Editing a minibinder against a bdelloid F-box protein

The starting design is a 91-residue minibinder modelled against an F-box domain-containing protein from Bdelloidea. Every structure and outcome here is computed, and none comes from a laboratory measurement.

Target: MEHSPMQLNDLPDEILTFIFKKLHNYDVLYSLIGVNKRLDSLVNDSIFTRDLVLTTFNGLNQLPNIILNRFCLEILPKIHHKIEWLTIESSSMERVLLATDYPNLHGLGLYDLNSETAKDLFTGKYFLILCH

Starting binder: MKLLFYFESILKSLLAAYLGVEEDDIVVEVEEEEEEDDDDEEEYTFKLYSPGGKSKVKYLPVKVFVSKNGVRVVILIEDLKKFVIQHLQNQ

The two are predicted to dock like this:
Amino acid sequence: MEHSPMQLNDLPDEILTFIFKKLHNYDVLYSLIGVNKRLDSLVNDSIFTRDLVLTTFNGLNQLPNIILNRFCLEILPKIHHKIEWLTIESSSMERVLLATDYPNLHGLGLYDLNSETAKDLFTGKYFLILCH
Amino acid sequence: MKLLFYFESILKSLLAAYLGVEEDDIVVEVEEEEEEDDDDEEEYTFKLYSPGGKSKVKYLPVKVFVSKNGVRVVILIEDLKKFVIQHLQNQ
């Protein structure tokens, strides 16, 4: 009898969800979206999309450009309607907010807020995107 | 504390410029939130009032979280929406 190593696809959905809850939501979305239909269904769950934090370790640093580019071009447009809370580093705000609209967004969190970024929010530069 | 004063000053300056008023015309109330399970992070609510109160929405509430990792500012979209609409109606 040939023994195969256990594979991710062999695990029940409940076990996969438990494993994925131990990871940062953006890592789950980035690594698994687009791999197959089952994983797409699991990671599109509101648990992983509802409260999205697009910063690195402890919220201090912006994500690498290659990761942020894929989020802005591919991932955010697919899940934008499920995002209710979005936290970003302020230097990434323009790229993220211009990537798609956010029709169900309840709150916006910003690290390293500066006068330029705050002015853009207050003048309504992003109003149609945020307040759809 | 010095960090909270800097943030209060920044928010007053931005709101004053946005409304076309003097900074001294903006009133800020700061409320510290009491939470036992959040020892690593202090939470404050800044209420920024426009002078004279020209609508039913008199202030913009902004939540500020202070920790060793820095300052995180959280704005509710409904509050921002009301604030921006009020500004557009006054132009």
């Amino acid at each position: 009898m040939e023994h195969s190593p256990m594979q991710l696809n062999d695990l029940p959905d409940e076990i996969l969800t438990f494993i994925f809850k131990k990871l940062h939501n953006y890592d789950v979305l980035y690594s698994l979206i687009g791999v197959n239909k089952r994983l797409d269904s699991l990671v599109n769950d509101s648990i992983f999309t509802r409260d999205l934090v697009l910063t690195t370790f402890n919220g201090l640093n912006q994500l690498p450009n290659i990761i942020l580019n894929r989020f802005c071009l591919e991932i955010l447009p697919k899940i934008h309607h499920k995002i209710e809370w979005l936290t970003i580093e302020s230097s990434s705000m323009e790229r993220v907010l211009l990537a798609t609209d956010y029709p169900n967004l309840h709150g916006l969190g910003l690290y390293d807020l500066n006068s330029e970024t705050a002015k853009d929010l207050f003048t309504g530069k992003y109003f149609l995107i945020l307040c759809h | 504390m010095k960090l909270l004063f800097y943030f209060e000053s920044i928010l007053k300056s931005l709101l004053a410029a946005y409304l076309g008023v003097e900074e001294d015309d903006i009133v800020v109330e700061v409320e510290e939130e009491e939470e036992e399970d959040d020892d690593d992070e202090e939470e404050y609510t800044f209420k920024l009032y426009s002078p004279g109160g020209k609508s039913k929405v008199k202030y913009l509430p902004v939540k500020v979280f202070v920790s060793k990792n820095g300052v995180r500012v959280v704005i509710l979209i409904e509050d921002l929406k009301k604030f921006v609409i009020q500004h557009l109606q006054n132009q």

The binder's fourth strand lies along a target strand, with V73 and I75 making backbone hydrogen bonds to target L110 and L108. Its two helices sit alongside. On the first, L14 and Y18 meet the target helix bearing F122. On the second, I77, L80, K81, F83, V84 and I85 cover a largely hydrophobic surface that includes target L105, L121, F122, F127 and L130.

All edits are to the binder. Each variant is made from, and compared with, the best design so far, called the incumbent.

What does I77F do? On the second helix, I77 rests against target L105, H106, G107 and L130, and shares a backbone hydrogen bond with H106.

Prediction: The modelled interface deteriorates, and the starting design stays. The variant has no reliable placement on the target, so its contacts cannot be read. A rigid aromatic ring may be too bulky for this spot.

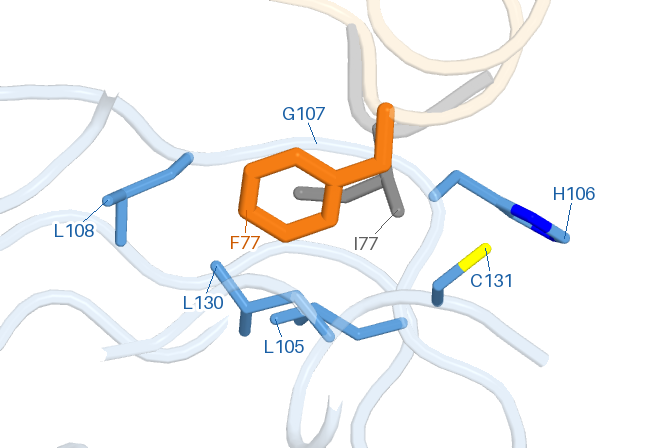
I77F near target L105, H106 and L130, with the old side chain gray, the new one orange and target residues blue. Each close-up shows one of several predicted models, with close polar atoms joined by dashes; the description keeps to bonds found in a majority of the models.

How does L14K fare? L14, on the first helix, touches target S115, A118 and F122.

Prediction: The edit is disfavored by the calculation and dropped. The binder's position becomes uncertain, plausibly because a long, charged side chain is poorly accommodated beside the target's alanine and phenylalanine.

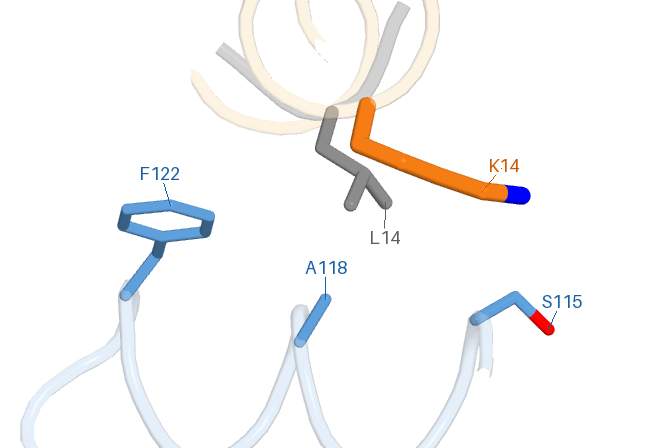
L14K with target S115, A118 and F122.

What follows from I75V? I75 belongs to the fourth strand and bonds through its backbone to target L108.

Prediction: The edit is computed to be neutral and is not kept. Valine retains the bond, and binder F7 picks up target L113. Both isoleucine and valine are beta-branched and suit a strand, which probably makes the swap easy.

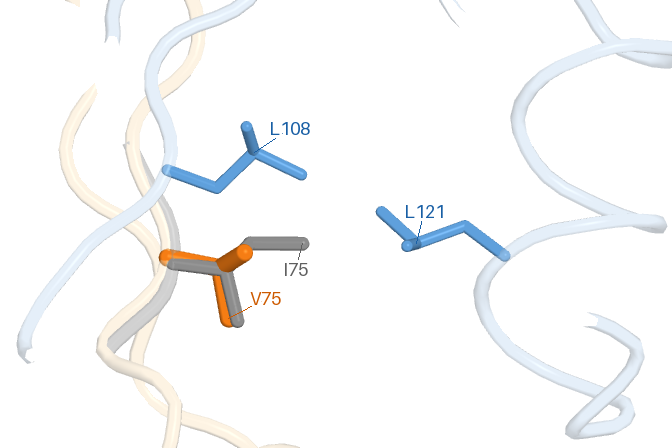
I75V with target L108 and L121.

What happens with I77N? This puts an amide in place of the isoleucine lying against target L105, H106, G107 and L130.

Prediction: The edit is predicted to be strongly deleterious and is discarded. No dependable arrangement of the complex emerges. Asparagine is similar in size but polar, so it likely fails to replace the hydrophobic contact with the target leucines.

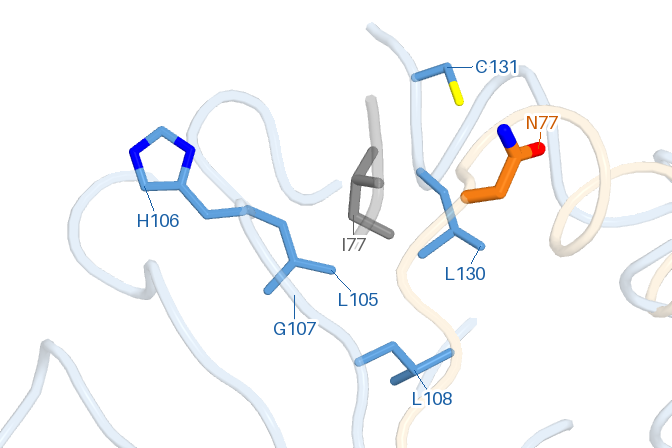
I77N, overlaid on the earlier design's pose, near target L105, H106 and L130.

How does F5S+V62E+I77L compare? F5 on the first helix and V62 on the third strand have no steady contact with the target, while I77 occupies the site by target L105 and L130.

Prediction: Predicted affinity decreases sharply, and the incumbent stands. The binding mode is unresolved. Leucine's different branching may fit poorly, or the two polar replacements may unsettle the binder's own fold; this variant cannot separate those explanations.

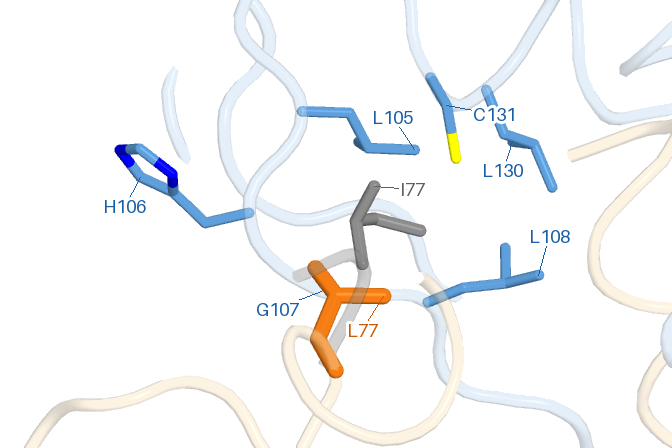
I77L, overlaid on the earlier design's pose, near target L105, H106 and L130.

What comes of G70S+I77M+I85A? G70, on the fourth strand, grazes target L60. On the second helix, I77 meets target L105 and L130, and I85 meets target F127.

Prediction: The combination is computed to be unfavorable and is set aside, with no trustworthy placement. Flexible methionine may fill the site less well than isoleucine, and alanine gives up hydrophobic surface, but no single edit can be blamed.

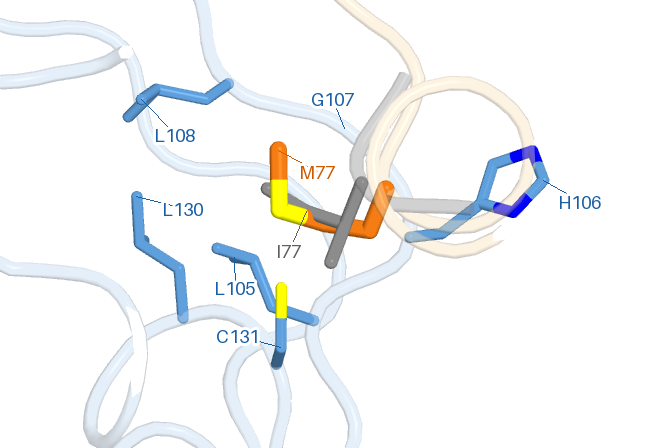
I77M near target L105, H106 and L130.

What is the effect of L14H+V71D+L76I? L14 contacts target S115, A118 and F122. On the fourth strand, V71 brushes target L110, Y111 and D112, and L76 leans on target W85.

Prediction: The modelled interface deteriorates, so none of these edits is retained. The model cannot place the binder with confidence. Histidine brings polar bulk to position 14, and aspartate is a poor strand former that might also repel target D112. Either could contribute, as could the altered branching at 76.

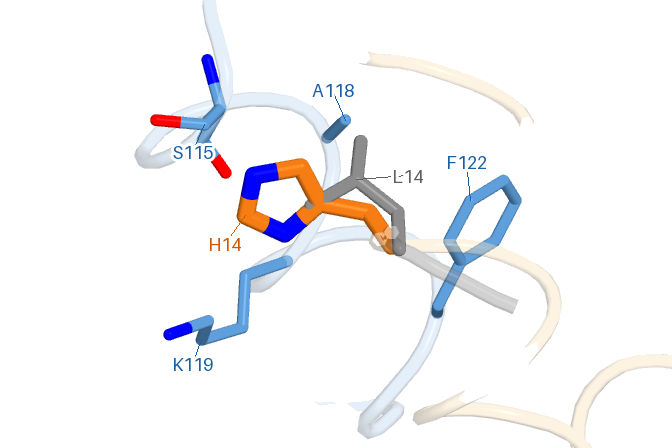
L14H, overlaid on the earlier design's pose, with target S115, A118, K119 and F122.

Where does R72E+L80I+F83Y lead? R72, on the fourth strand, lies against target Y111 and hydrogen-bonds to it. On the second helix, L80 touches target L121 and F83 touches target F122.

Prediction: Predicted affinity is about unchanged, and the incumbent remains. E72 bonds to target T87 and contacts G109 and Y111, while I80 and Y83 keep their predecessors' partners. Binder I75 gains target F122, but binder L14 and Y18 lose target S115 and T123, respectively. The conservative helix edits and the replacement hydrogen bond may explain why a charge reversal is tolerated.

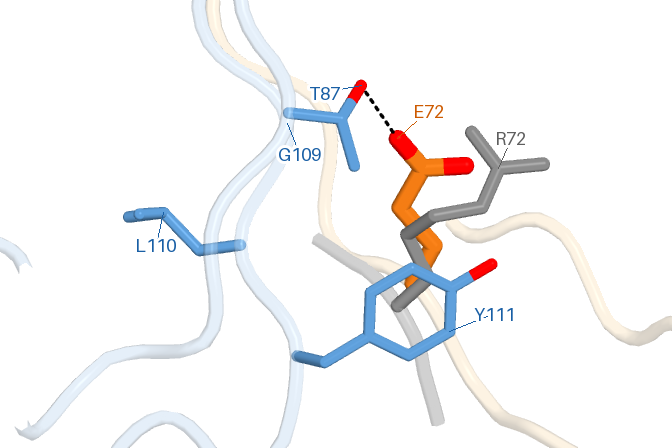
R72E with target T87, G109 and Y111.

What does K81Y do? K81, on the second helix, lies against target F127 and C131.

Prediction: The edit is predicted to be neutral and is not adopted. Tyrosine touches the same residues, suggesting that its ring offers little beyond what lysine's hydrocarbon stem supplies.

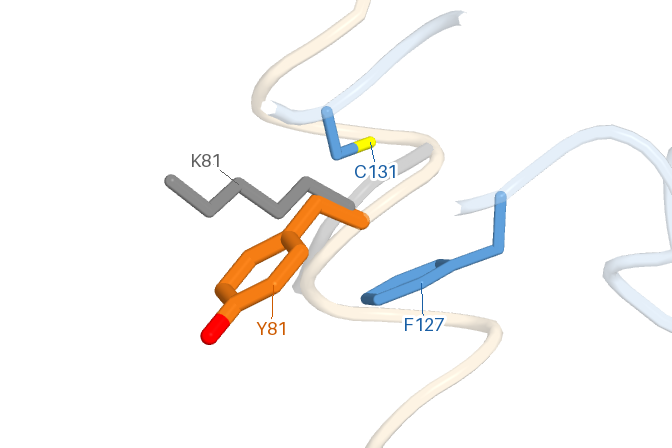
K81Y with target F127 and C131.

How does I85Y fare? I85, a helical turn further on, contacts target F127.

Prediction: The calculation has no clear preference, so isoleucine stays. Y85 has no steady target partner, and binder L14, L80 and K81 lose target S115, L121 and F127, respectively. In exchange, binder I10 reaches target S115 and binder V71 forms a backbone bond with target D112. The changes may roughly cancel.

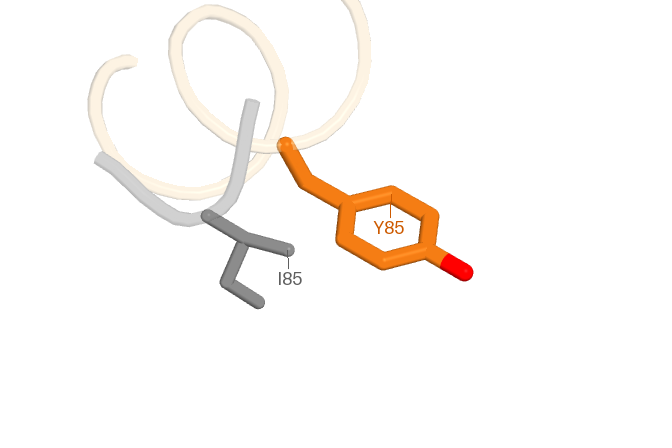
I85Y, with the old binder overlaid on the new pose and no target residue close enough to draw.

What happens with F7L+G70R+K81E? F7, on the first helix, has no steady target contact. G70 only grazes target L60, and K81 rests on target F127 and C131.

Prediction: The modelled interface improves, and this variant becomes the incumbent. R70 forms a salt bridge with target D112, hydrogen-bonds to T55 and lies against G59 and Y111. E81 keeps target C131 and bonds to the backbone of H132, while L7 has no steady partner. Binder I10 gains target N114, binder L80 trades target L121 for C131, and binder I77 loses target G107. Arginine's reach into a polar patch is an attractive explanation, though this variant does not isolate it.

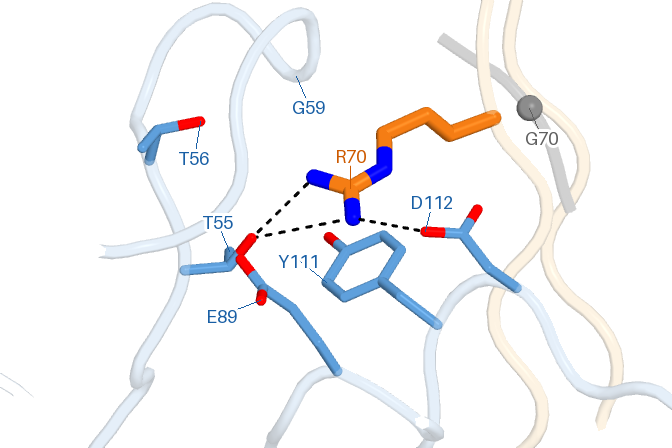
G70R with target T55, G59, Y111 and D112.

How does R70K+R72Q+E81Q compare? R70 links target T55 and D112 and touches G59 and Y111. R72 also touches target Y111, and E81 engages target C131 and the H132 backbone.

Prediction: The set is strongly disfavored by the calculation and rejected. K70 and Q72 retain only target Y111, and Q81 only C131. Binder I10 and V74 gain target S115 and W85, while binder I77 loses target C131. Lysine keeps the charge but may be unable to bridge partners as arginine's broad guanidinium group does; the other edits could share the cost.

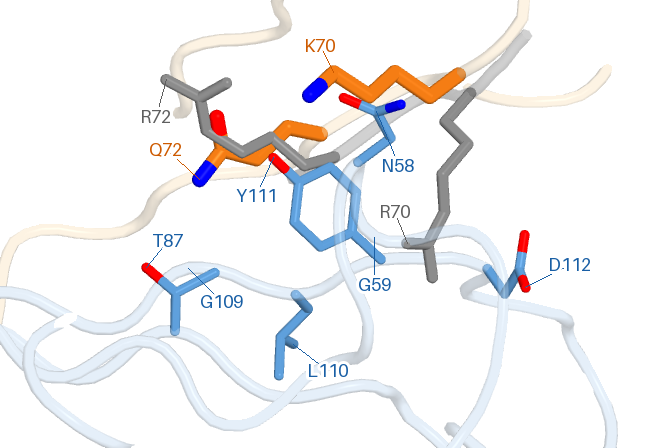
R70K+R72Q with target G59, T87, Y111 and D112.

What does R70N do alone? It replaces the arginine that pairs with target D112, bonds to T55 and contacts G59 and Y111.

Prediction: Predicted affinity decreases, and arginine is kept. N70 still touches target Y111 and bonds to the N58 backbone, but the salt bridge and the T55 bond are gone. This single edit shows that position 70 matters in the model, probably through arginine's length and charge.

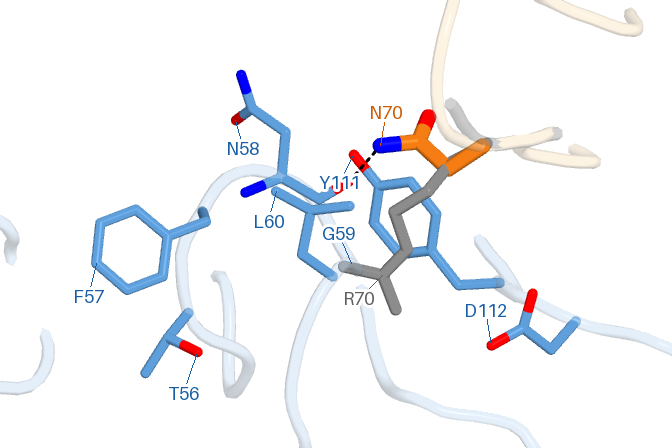
R70N with target N58, G59, Y111 and D112.

What follows from E78R? E78, on the second helix, makes only glancing contact with target H106.

Prediction: The edit is computed to be neutral and is left behind. R78 is just as peripheral, and binder I77 loses target C131. Charge seems to matter little at a position so loosely engaged.

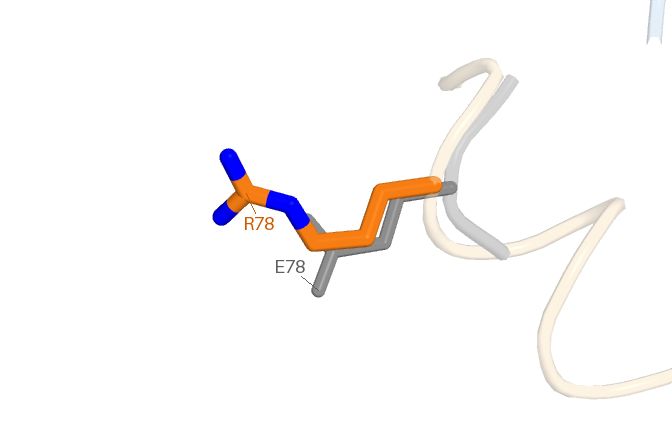
E78R, with no target residue close enough to draw.

What comes of L60F? Binder L60, on the third strand, contacts target F122.

Prediction: The modelled interface is about as good as before, and leucine remains. F60 keeps target F122, which binder I75 now also touches. Binder R70 adds a salt bridge to target E89 and a bond to the G59 backbone, but binder L80 loses target C131 and binder E81 its bond to target H132. Either hydrophobic side chain appears adequate here.

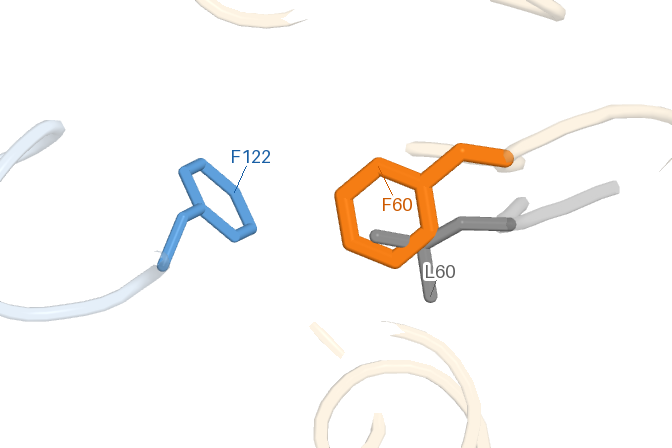
L60F with target F122.

What is the effect of Y6F+L11E+L76I? On the first helix, Y6 brushes target N114 and L11 brushes target L113. L76, on the fourth strand, rests on target W85.

Prediction: The combination is computed to be highly unfavorable and is dropped, leaving no credible placement. Glutamate at 11 may put charge into a hydrophobic environment. L76I has now appeared in two disfavored variants, but never alone, so its role is uncertain.

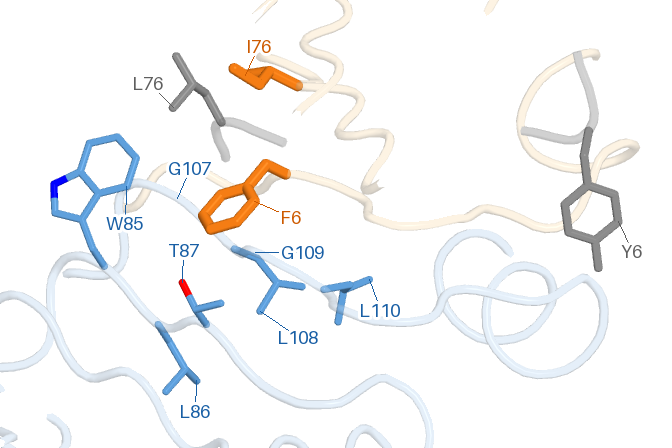
Y6F+L76I, overlaid on the earlier design's pose, with target W85, T87, L108 and L110.

How does L14G fare? In the incumbent, L14 lies against target A118, K119 and F122.

Prediction: The edit is predicted to be beneficial and is carried into a new incumbent. G14 scarcely meets those residues, but binder L7, A17 and I75 gain target L113, K119 and L121, respectively. Although glycine usually destabilizes helices, removing the side chain may let this one settle closer. Limited room would also fit the results with lysine and histidine.

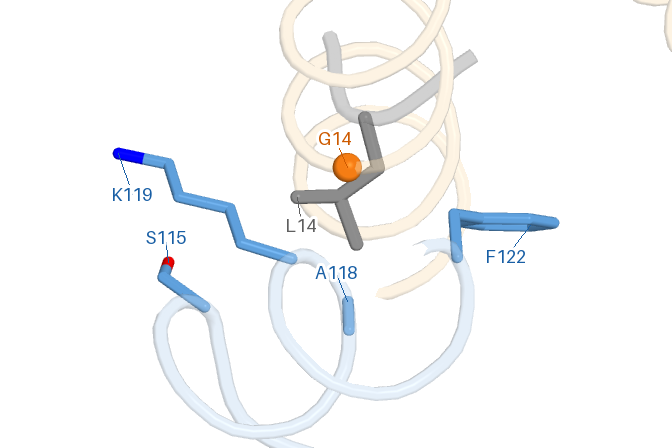
L14G with target S115, A118, K119 and F122.

What does E81Q do alone? E81 touches target C131 and bonds to the backbone of H132.

Prediction: Predicted affinity holds about level, and glutamate stays. Q81 keeps the contact with target C131 and bonds to that residue's backbone instead. The negative charge looks dispensable, which suggests that the cost of R70K+R72Q+E81Q arose mainly on the strand.

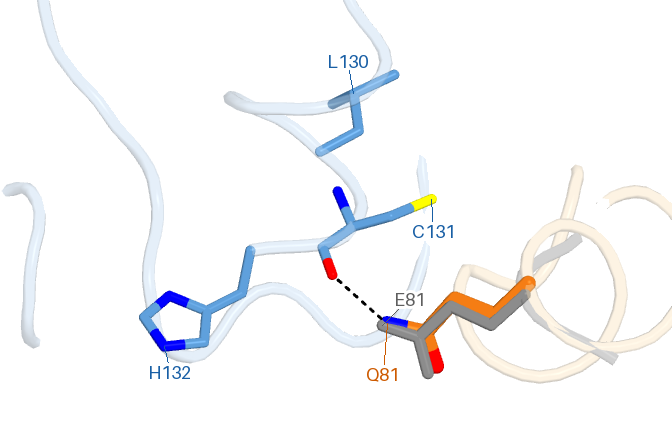
E81Q with target L130, C131 and H132.

What happens with V62M? V62, on the third strand, has no steady contact with the target.

Prediction: The edit is favored by the calculation and joins the incumbent. M62 has no steady target partner either. Binder L48, I77 and I85 gain target F122, G107 and F127, respectively, while binder I75 loses target L121 and binder E81 its bond to target H132. The contacts do not directly explain the gain; methionine may adjust the binder's internal packing.

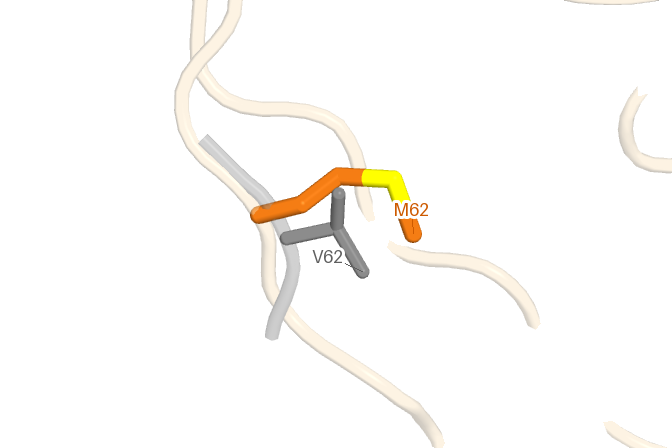
V62M, with no target residue close enough to draw.

The best design overall carries F7L+L14G+V62M+G70R+K81E. Its interface is confidently modelled and is computed to be far more favorable than that of the starting design.

Final binder: MKLLFYLESILKSGLAAYLGVEEDDIVVEVEEEEEEDDDDEEEYTFKLYSPGGKSKVKYLPMKVFVSKNRVRVVILIEDLEKFVIQHLQNQ

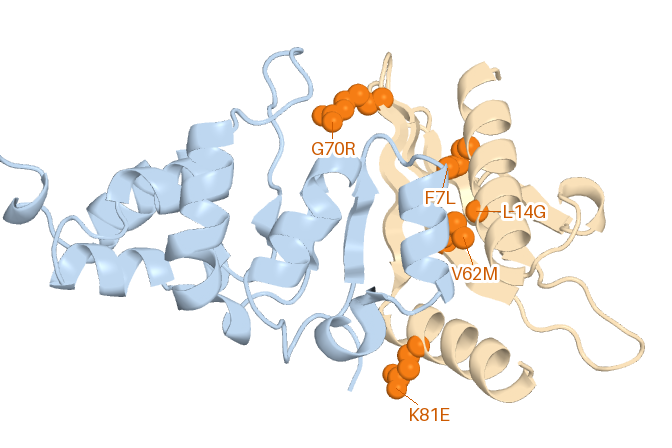
The final complex, with the target pale blue, the binder pale orange and side chains that differ from the start as orange spheres.

What does this target want from a binder? The predictions favor a strand paired with the target's own, with the backbones of binder V71, V73 and I75 bonding to target D112, L110 and L108. At one end they favor arginine at 70, reaching target T55 and D112. At the other they favor isoleucine at 77, fitted against target L105 and L130.

Hydrophobic side chains carry most of the remaining modelled interface. Binder L15, Y18, L48, L60 and F83 surround target F122, binder L7 and I10 meet target L113, binder L76 meets target W85, binder L80 meets target L121, and binder V84 and I85 cover target F127. Glycine is the favored residue among those tried at 14, and methionine is preferred to valine at 62, apparently indirectly. Positions 60, 75, 78, 81 and 85 tolerate the single edits tried.

The calculations argue against aromatic or polar replacements at 77, lysine at 14, and a short, uncharged side chain in place of R70. More tentatively, since these edits appear only in combinations, they discourage other aliphatic replacements at 77, lysine at 70, and acidic residues in place of binder L11, V62 or V71.